# Side-chain replacements in a minibinder against Cas2

The target was the CRISPR-associated endoribonuclease Cas2 from the Patescibacteria group.

Target sequence: MKKGDIERKILDHLLISGAVILALQHPANMSRFLRRLPRDLRRYKETQLRRALHRLKKQGRIEYIKESDNNMTIKITKGGRDFLRKMDFDNLTLERTENWDKKWRLVIFDIPEKKKPAREVLREKLKDLGMKKLQHSIWITPFPCEKEINLIKTVFNLSDYWVDVIITENIGAKEYQMRKHFDLI

Starting binder sequence: MTEDEKVNLYAKVYLALKKQPGGKVSPELEKIAKSFLKALSDDSSDETINFWYSLVLDVAKRQ

A model of the two together, with the target as the first chain:
């Protein structure tokens, strides 16, 4: 089990749920907190979870907010959200669907020169995701990618006006070549 | 340093790591890159962030 997996799963849960209440004064209260966790986190020992929470707090990725003398709320911080997004960006993949919906996705961008490093990162990631370059600023895939592109835009502060995903059933004369390239014939 | 400036530094580090020979990052470069990313995540001073940024680029060029 990778050391970062438990911390990432905790951050994922906090991002979705917004907050998790932790009662401080009884040993059974950690057990109550653990039962509210998703099933993939319940497989970890309590000591592993306590240590992971301690590391996340020390790193500024979560915060504890006192609700009362007996209750604390755990919330993800901006630092925790940024860390999670960068991890997700680094591990980003596109899933090939078995039943293609016969729609093409064109990633089209016009990113200003002041953001040249982000533009270059986008190109490198589109290549790593298995997309095909049609032109310098137009890339194509048969697979859904809007969530993946939105993550890239979020991590690199790219405006929606600079990067767009166009979905179309018709790409004209390039259809056969693209079906062959993506093994959809 | 603005958030856009920090994002540009992150993008440049990512590209430097991507361009390593054979696509492989040496253990030394990996350790330094992790320190840079931690400095960004911790919202460290501009001096600390730039120190690690410069070190990433220097080591990446030597390998």
């Amino acid at each position: 089990m990778k050391k970062g997996d438990i911390e990432r799963k905790i951050l994922d849960h906090l991002l979705i749920s917004g907050a998790v209440i932790l009662a401080l004064q009884h040993p059974a209260n950690m057990s109550r907190f653990l039962r509210r966790l998703p099933r993939d986190l319940r497989r970890y020992k309590e000591t592993q979870l306590r240590r992971a929470l301690h590391r996340l707090k020390k790193q500024g990725r979560i915060e504890y907010i006192k609700e009362s003398d007996n209750n604390m709320t755990i919330k993800i911080t901006k630092g925790g959200r940024d860390f999670l997004r960068k991890m997700d960006f680094d591990n980003l993949t596109l899933e090939r669907t078995e039943n293609w919906d016969k729609k093409w996705r064109l990633v089209i961008f016009d990113i200003p020169e002041k953001k040249k490093p982000a533009r270059e990162v986008l190109r490198e990631k589109l290549k790593d995701l298995g997309m095909k370059k049609l032109q310098h600023s137009i890339w194509i895939t048969p697979f859904p990618c809007e969530k993946e592109i939105n993550l890239i835009k979020t991590v690199f502060n790219l405006s929606d006006y600079w990067v767009d995903v166009i979905i179309t059933e018709n790409i004209g004369a390039k259809e056969y070549q693209m079906r062959k390239h993506f093994d959809l014939i | 340093m603005t958030e856009d400036e920090k994002v540009n530094l992150y993008a440049k580090v990512y590209l430097a790591l991507k361009k390593q020979p054979g696509g492989k990052v040496s253990p030394e470069l990996e350790k330094i890159a992790k320190s840079f990313l931690k400095a960004l995540s911790d919202d460290s001073s501009d001096e600390t962030i730039n120190f690690w940024y410069s070190l990433v680029l220097d080591v990446a060029k030597r390998q």

All structures and effects on binding were computed predictions, not measurements.

## Round 1: Ala11Ser

Ala11, in the binder's first helix, rested against target Pro117 and Phe156. Replacement with serine was disfavored by the calculation, so the starting design remained the reference, the best design so far. Ser11 kept both contacts but probably placed a hydroxyl in nonpolar surroundings without a hydrogen-bonding partner.

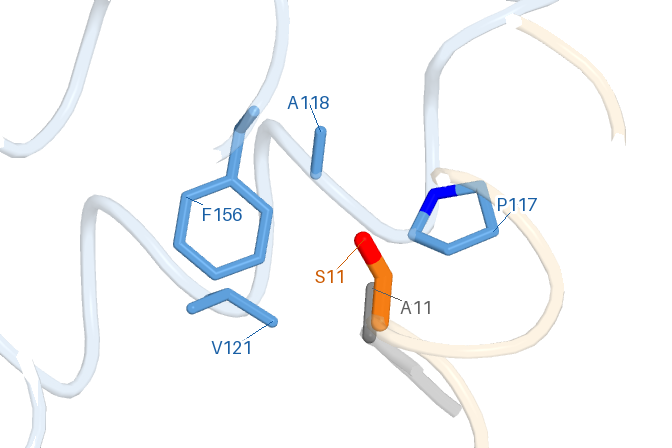
Ala11Ser near Pro117 and Phe156, with the old side chain gray, the new one orange and target residues blue. Throughout, dashed lines are the polar contacts of just the one model drawn; some don't hold up in repeat predictions, and the text doesn't count them.

## Round 2: Lys19Arg

Binder Lys19, farther along helix 1, had no persistent contact with the target. Arginine gave a predicted gain and was carried forward. Arg19 formed salt bridges with target Glu120 and Glu124. The charge was unchanged, so the benefit likely came from the longer reach and multiple hydrogen-bond donors of the guanidinium group.

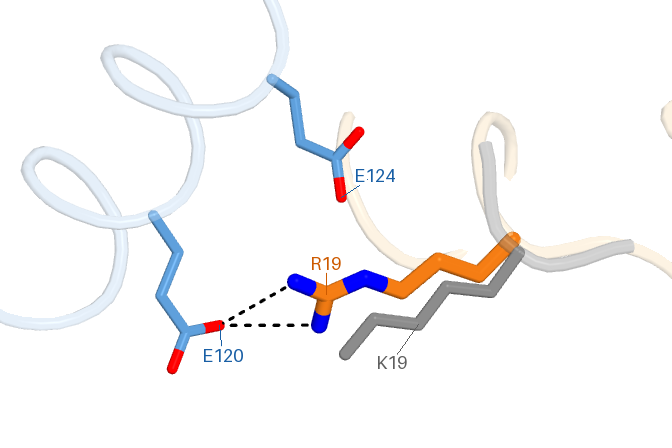
Lys19Arg beside target Glu120 and Glu124.

## Round 3: Ile32Ala

Ile32, in the binder's second helix, made no lasting contact with Cas2. The calculation strongly favored alanine, which joined Arg19 in the reference. Ala32 had no steady target contact either, leaving the result unexplained by the interface. Alanine's high helix propensity, or altered packing within the binder, may have contributed.

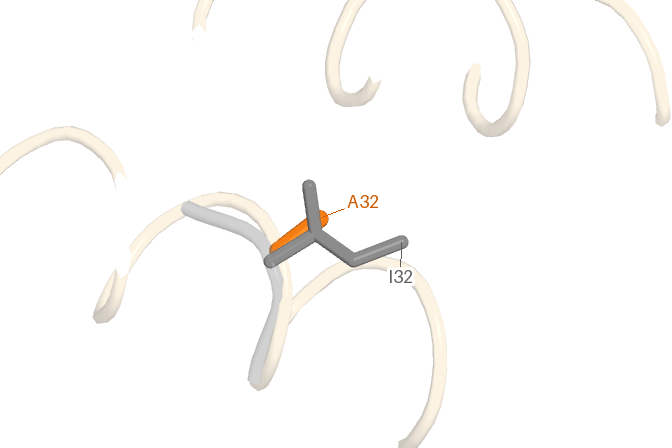
Ile32Ala, with no target residue near enough to be drawn.

## Round 4: Val7Ser

Val7 of binder helix 1 lay against target Phe156. Serine was predicted to be neutral and was not adopted. Ser7 still touched Phe156 and added hydrogen bonds to that residue's backbone and to target Lys115. Unlike Ser11, it found polar partners, which perhaps compensated for its smaller nonpolar surface.

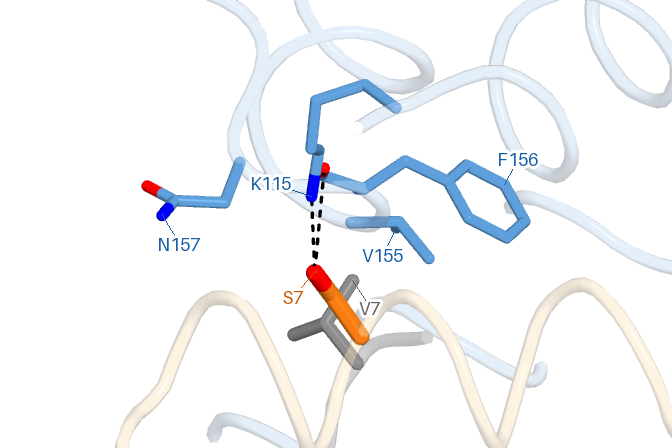
Val7Ser near target Lys115, Phe156 and Asn157.

## Round 5: Asp42Lys

Asp42, in binder helix 2, only grazed target Gln59. Lysine was predicted to be beneficial and entered the reference. Lys42 lay against Gln59, while binder Leu37 and Ser41 gained packing with target Phe83 and Arg61, respectively. The longer side chain may have seated the helix better, although binder Glu3 also came near the like-charged target Asp82.

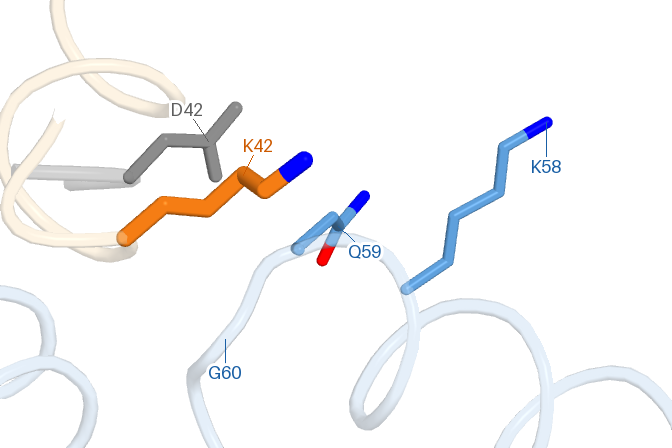
Asp42Lys beside target Lys58, Gln59 and Gly60.

## Round 6: Tyr14Ser

The ring of Tyr14, in binder helix 1, contacted target Phe89 and Val121. Serine brought a large predicted loss and was rejected. The complex could not be modelled with confidence, so no new contacts could be assigned. Removing the ring presumably left this hydrophobic patch unfilled.

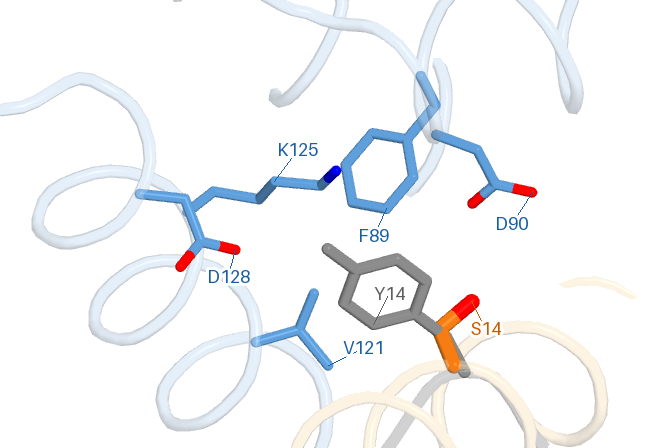
Tyr14Ser near target Phe89 and Val121.

## Round 7: Tyr14Phe

Binder Tyr14, with its contacts to target Phe89 and Val121, was next replaced by phenylalanine. The calculation showed no clear preference, and the reference kept tyrosine. Phe14 preserved both contacts. Together with the serine result, this suggested that the ring mattered and its hydroxyl was dispensable.

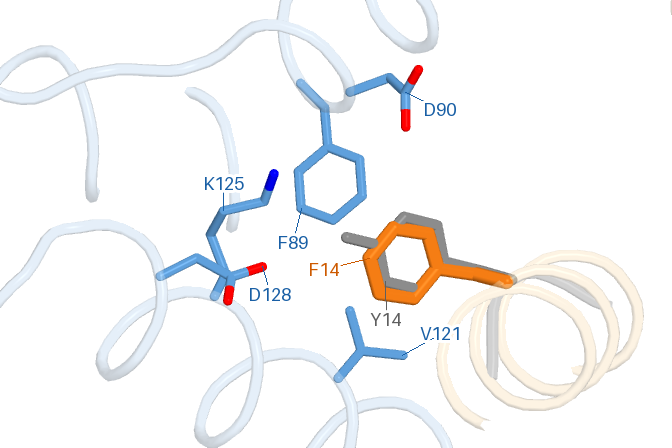
Tyr14Phe near target Phe89 and Val121.

## Round 8: Leu40Met

Leu40 of binder helix 2 made only marginal contact with target Lys86. Predicted binding was essentially unchanged with methionine, and leucine stayed. Met40 had no consistent target contact, and binder Glu3 was no longer close to target Asp82. Neither hydrophobic side chain appeared to contribute much directly to the interface.

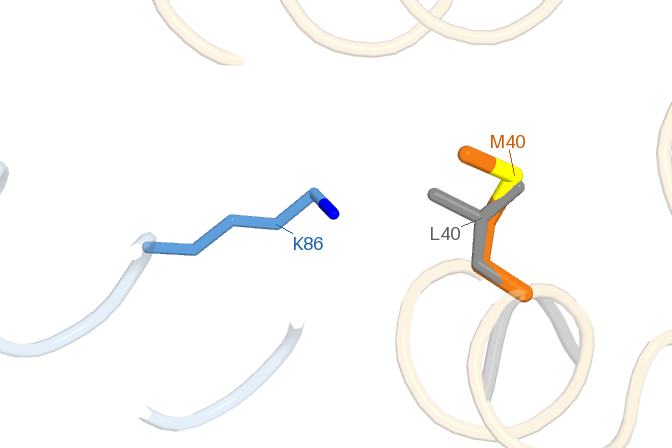
Leu40Met beside target Lys86.

## Round 9: Ser41Gly

Binder Ser41, also in helix 2, hydrogen-bonded to target Arg61 and sat against both Arg61 and Gly79. Glycine was strongly disfavored by the calculation and was discarded. Gly41 merely brushed target Gly60 and Gly79, and binder Leu37 lost its contact with target Phe83. The replacement probably removed an anchor, and glycine's flexibility may also have loosened the helix.

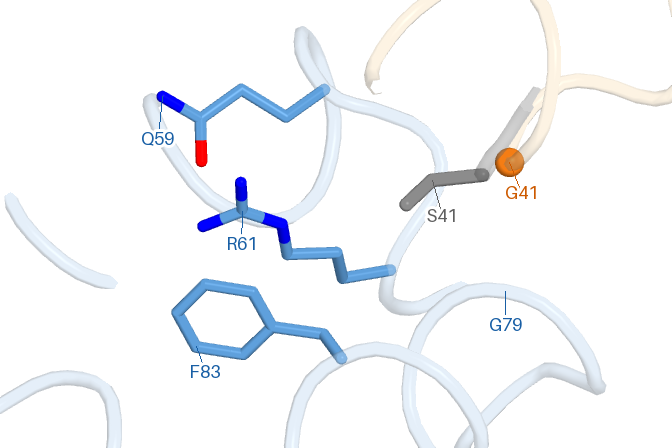
Ser41Gly near target Arg61, Gly79 and Phe83.

## Round 10: Leu15Gly

Leu15, in binder helix 1, nestled against target Pro117, Glu120 and Val121. A large predicted loss followed its replacement with glycine, and the reference stood. Gly15 made only faint contact with target Val121 and Glu124, and binder Arg19 lost its salt bridge to Glu120. Binder Tyr14 gained hydrogen bonds to target Asp90 and Lys125, but these apparently could not offset the missing leucine.

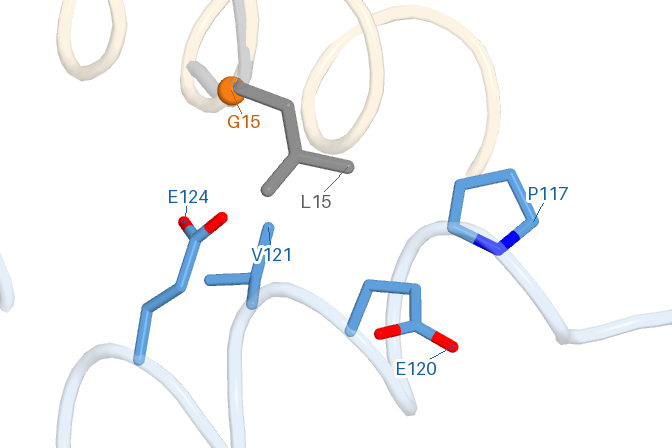
Leu15Gly facing target Pro117, Glu120, Val121 and Glu124.

## Round 11: Leu15Gln

Glutamine was then tried in place of binder Leu15, against target Pro117, Glu120 and Val121. It was predicted to be deleterious, though less so than glycine, and was not retained. Gln15 hydrogen-bonded to Glu120 and kept the Val121 contact but lost Pro117, while binder Tyr14 gained contacts with target Asp90 and Lys125. A polar side chain of similar size seemed only a partial substitute for leucine.

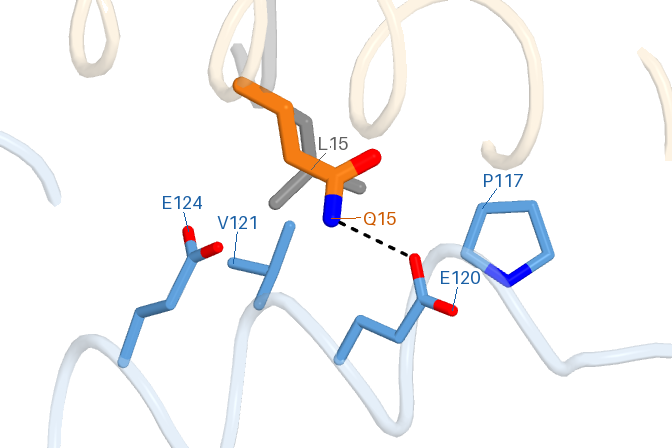
Leu15Gln facing target Pro117, Glu120 and Val121.

## Round 12: Leu15Phe

Phenylalanine also replaced binder Leu15 at the site formed by target Pro117, Glu120 and Val121. The result was a large predicted loss, so leucine remained. Phe15 lost all three contacts and lay against target Glu124 instead. Binder Lys18 also moved into contact with Glu124, and binder Arg19 lost both salt bridges. The rigid ring probably fitted poorly, implying that the site required leucine's shape as well as its hydrophobicity.

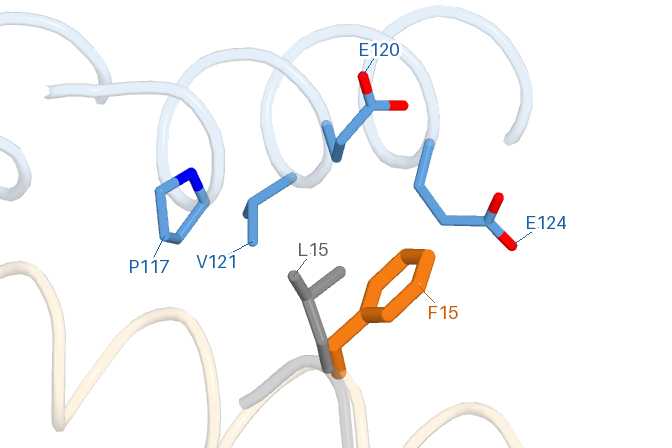
Leu15Phe facing target Pro117, Glu120, Val121 and Glu124.

## Round 13: Asp4Leu

Near the start of binder helix 1, Asp4 formed a salt bridge with target Lys115 and a hydrogen bond with target Asn157. The calculation disfavored leucine, and aspartate was kept. Leu4 scarcely reached either residue. Its nonpolar side chain could make neither interaction, which likely accounted for the loss.

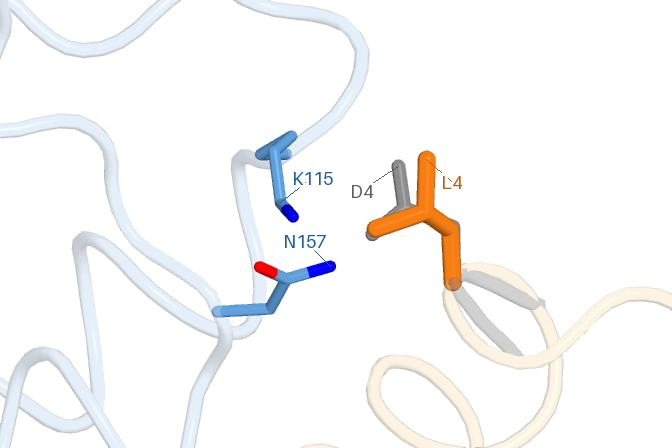
Asp4Leu beside target Lys115 and Asn157.

## Round 14: Arg19Trp

Arg19 of binder helix 1 paired with target Glu120 and Glu124. Tryptophan was predicted to be neutral and did not enter the reference. Trp19 packed against Glu124 and hydrogen-bonded to it. Binder Lys18 gained contact with Glu124, while binder Leu37 lost target Phe83. Positive charge thus seemed inessential at position 19, where steady engagement of Glu124 distinguished both arginine and tryptophan from the original lysine.

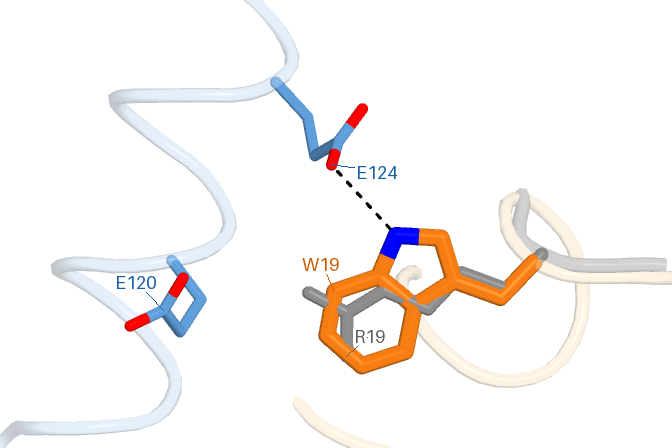
Arg19Trp beside target Glu120 and Glu124.

## Round 15: Lys42Arg

Lys42, in binder helix 2, rested on target Gln59. Arginine produced neither a clear predicted gain nor a loss, so lysine stayed. Arg42 maintained that contact and added a hydrogen bond to the backbone of target Lys58. Either long, basic side chain appeared sufficient, and the extra bond brought no evident advantage.

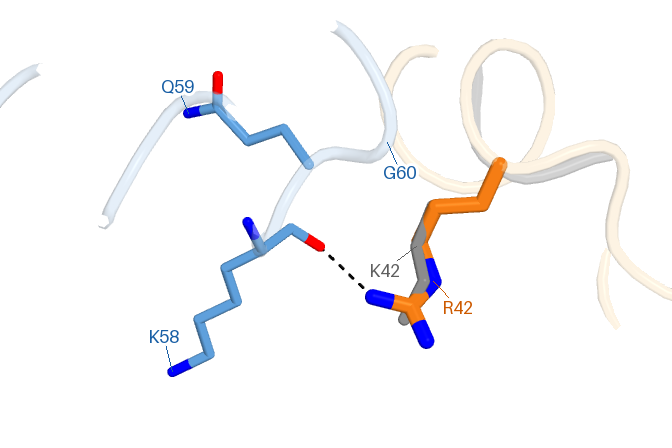
Lys42Arg beside target Lys58 and Gln59.

## The final design

The best design was Lys19Arg + Ile32Ala + Asp42Lys. It showed a large predicted gain over the starting binder, and its interface was modelled with confidence.

Final binder sequence: MTEDEKVNLYAKVYLALKRQPGGKVSPELEKAAKSFLKALSKDSSDETINFWYSLVLDVAKRQ

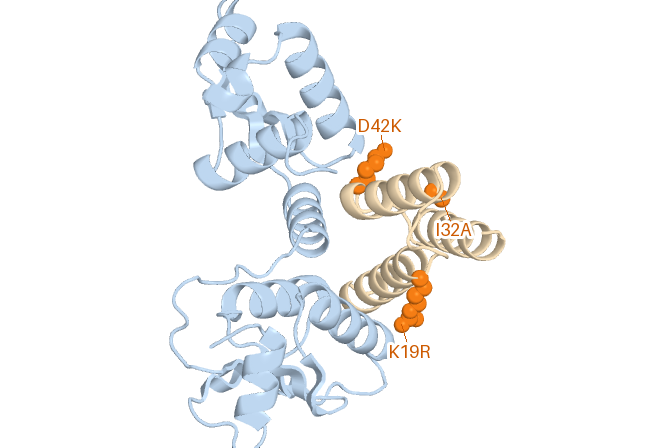
The final complex, with the target pale blue, the binder pale orange and the side chains that differ from the start as orange spheres.

## What the predictions favored against Cas2

The predictions favored a closely fitted nonpolar face on binder helix 1: alanine at position 11 against target Pro117 and Phe156, an aromatic ring at 14 against Phe89 and Val121, and leucine at 15 against Pro117, Glu120 and Val121. Binder Tyr10 and Lys18 also contacted the target but were not tested.

Around this face, the calculation preferred aspartate at binder position 4 for target Lys115 and Asn157, and arginine or tryptophan at 19 to engage Glu124. In helix 2, it favored serine at 41 for target Arg61, lysine or arginine at 42 for Gln59, and alanine at 32, away from the interface.

The replacements to avoid, by these predictions, were serine at binder position 11 or 14, glycine at 15 or 41, glutamine or phenylalanine at 15, and leucine at 4. Added hydrogen bonds at positions 7, 15 and 42 gave no predicted gain, suggesting that preserving the fit mattered more than accumulating polar contacts.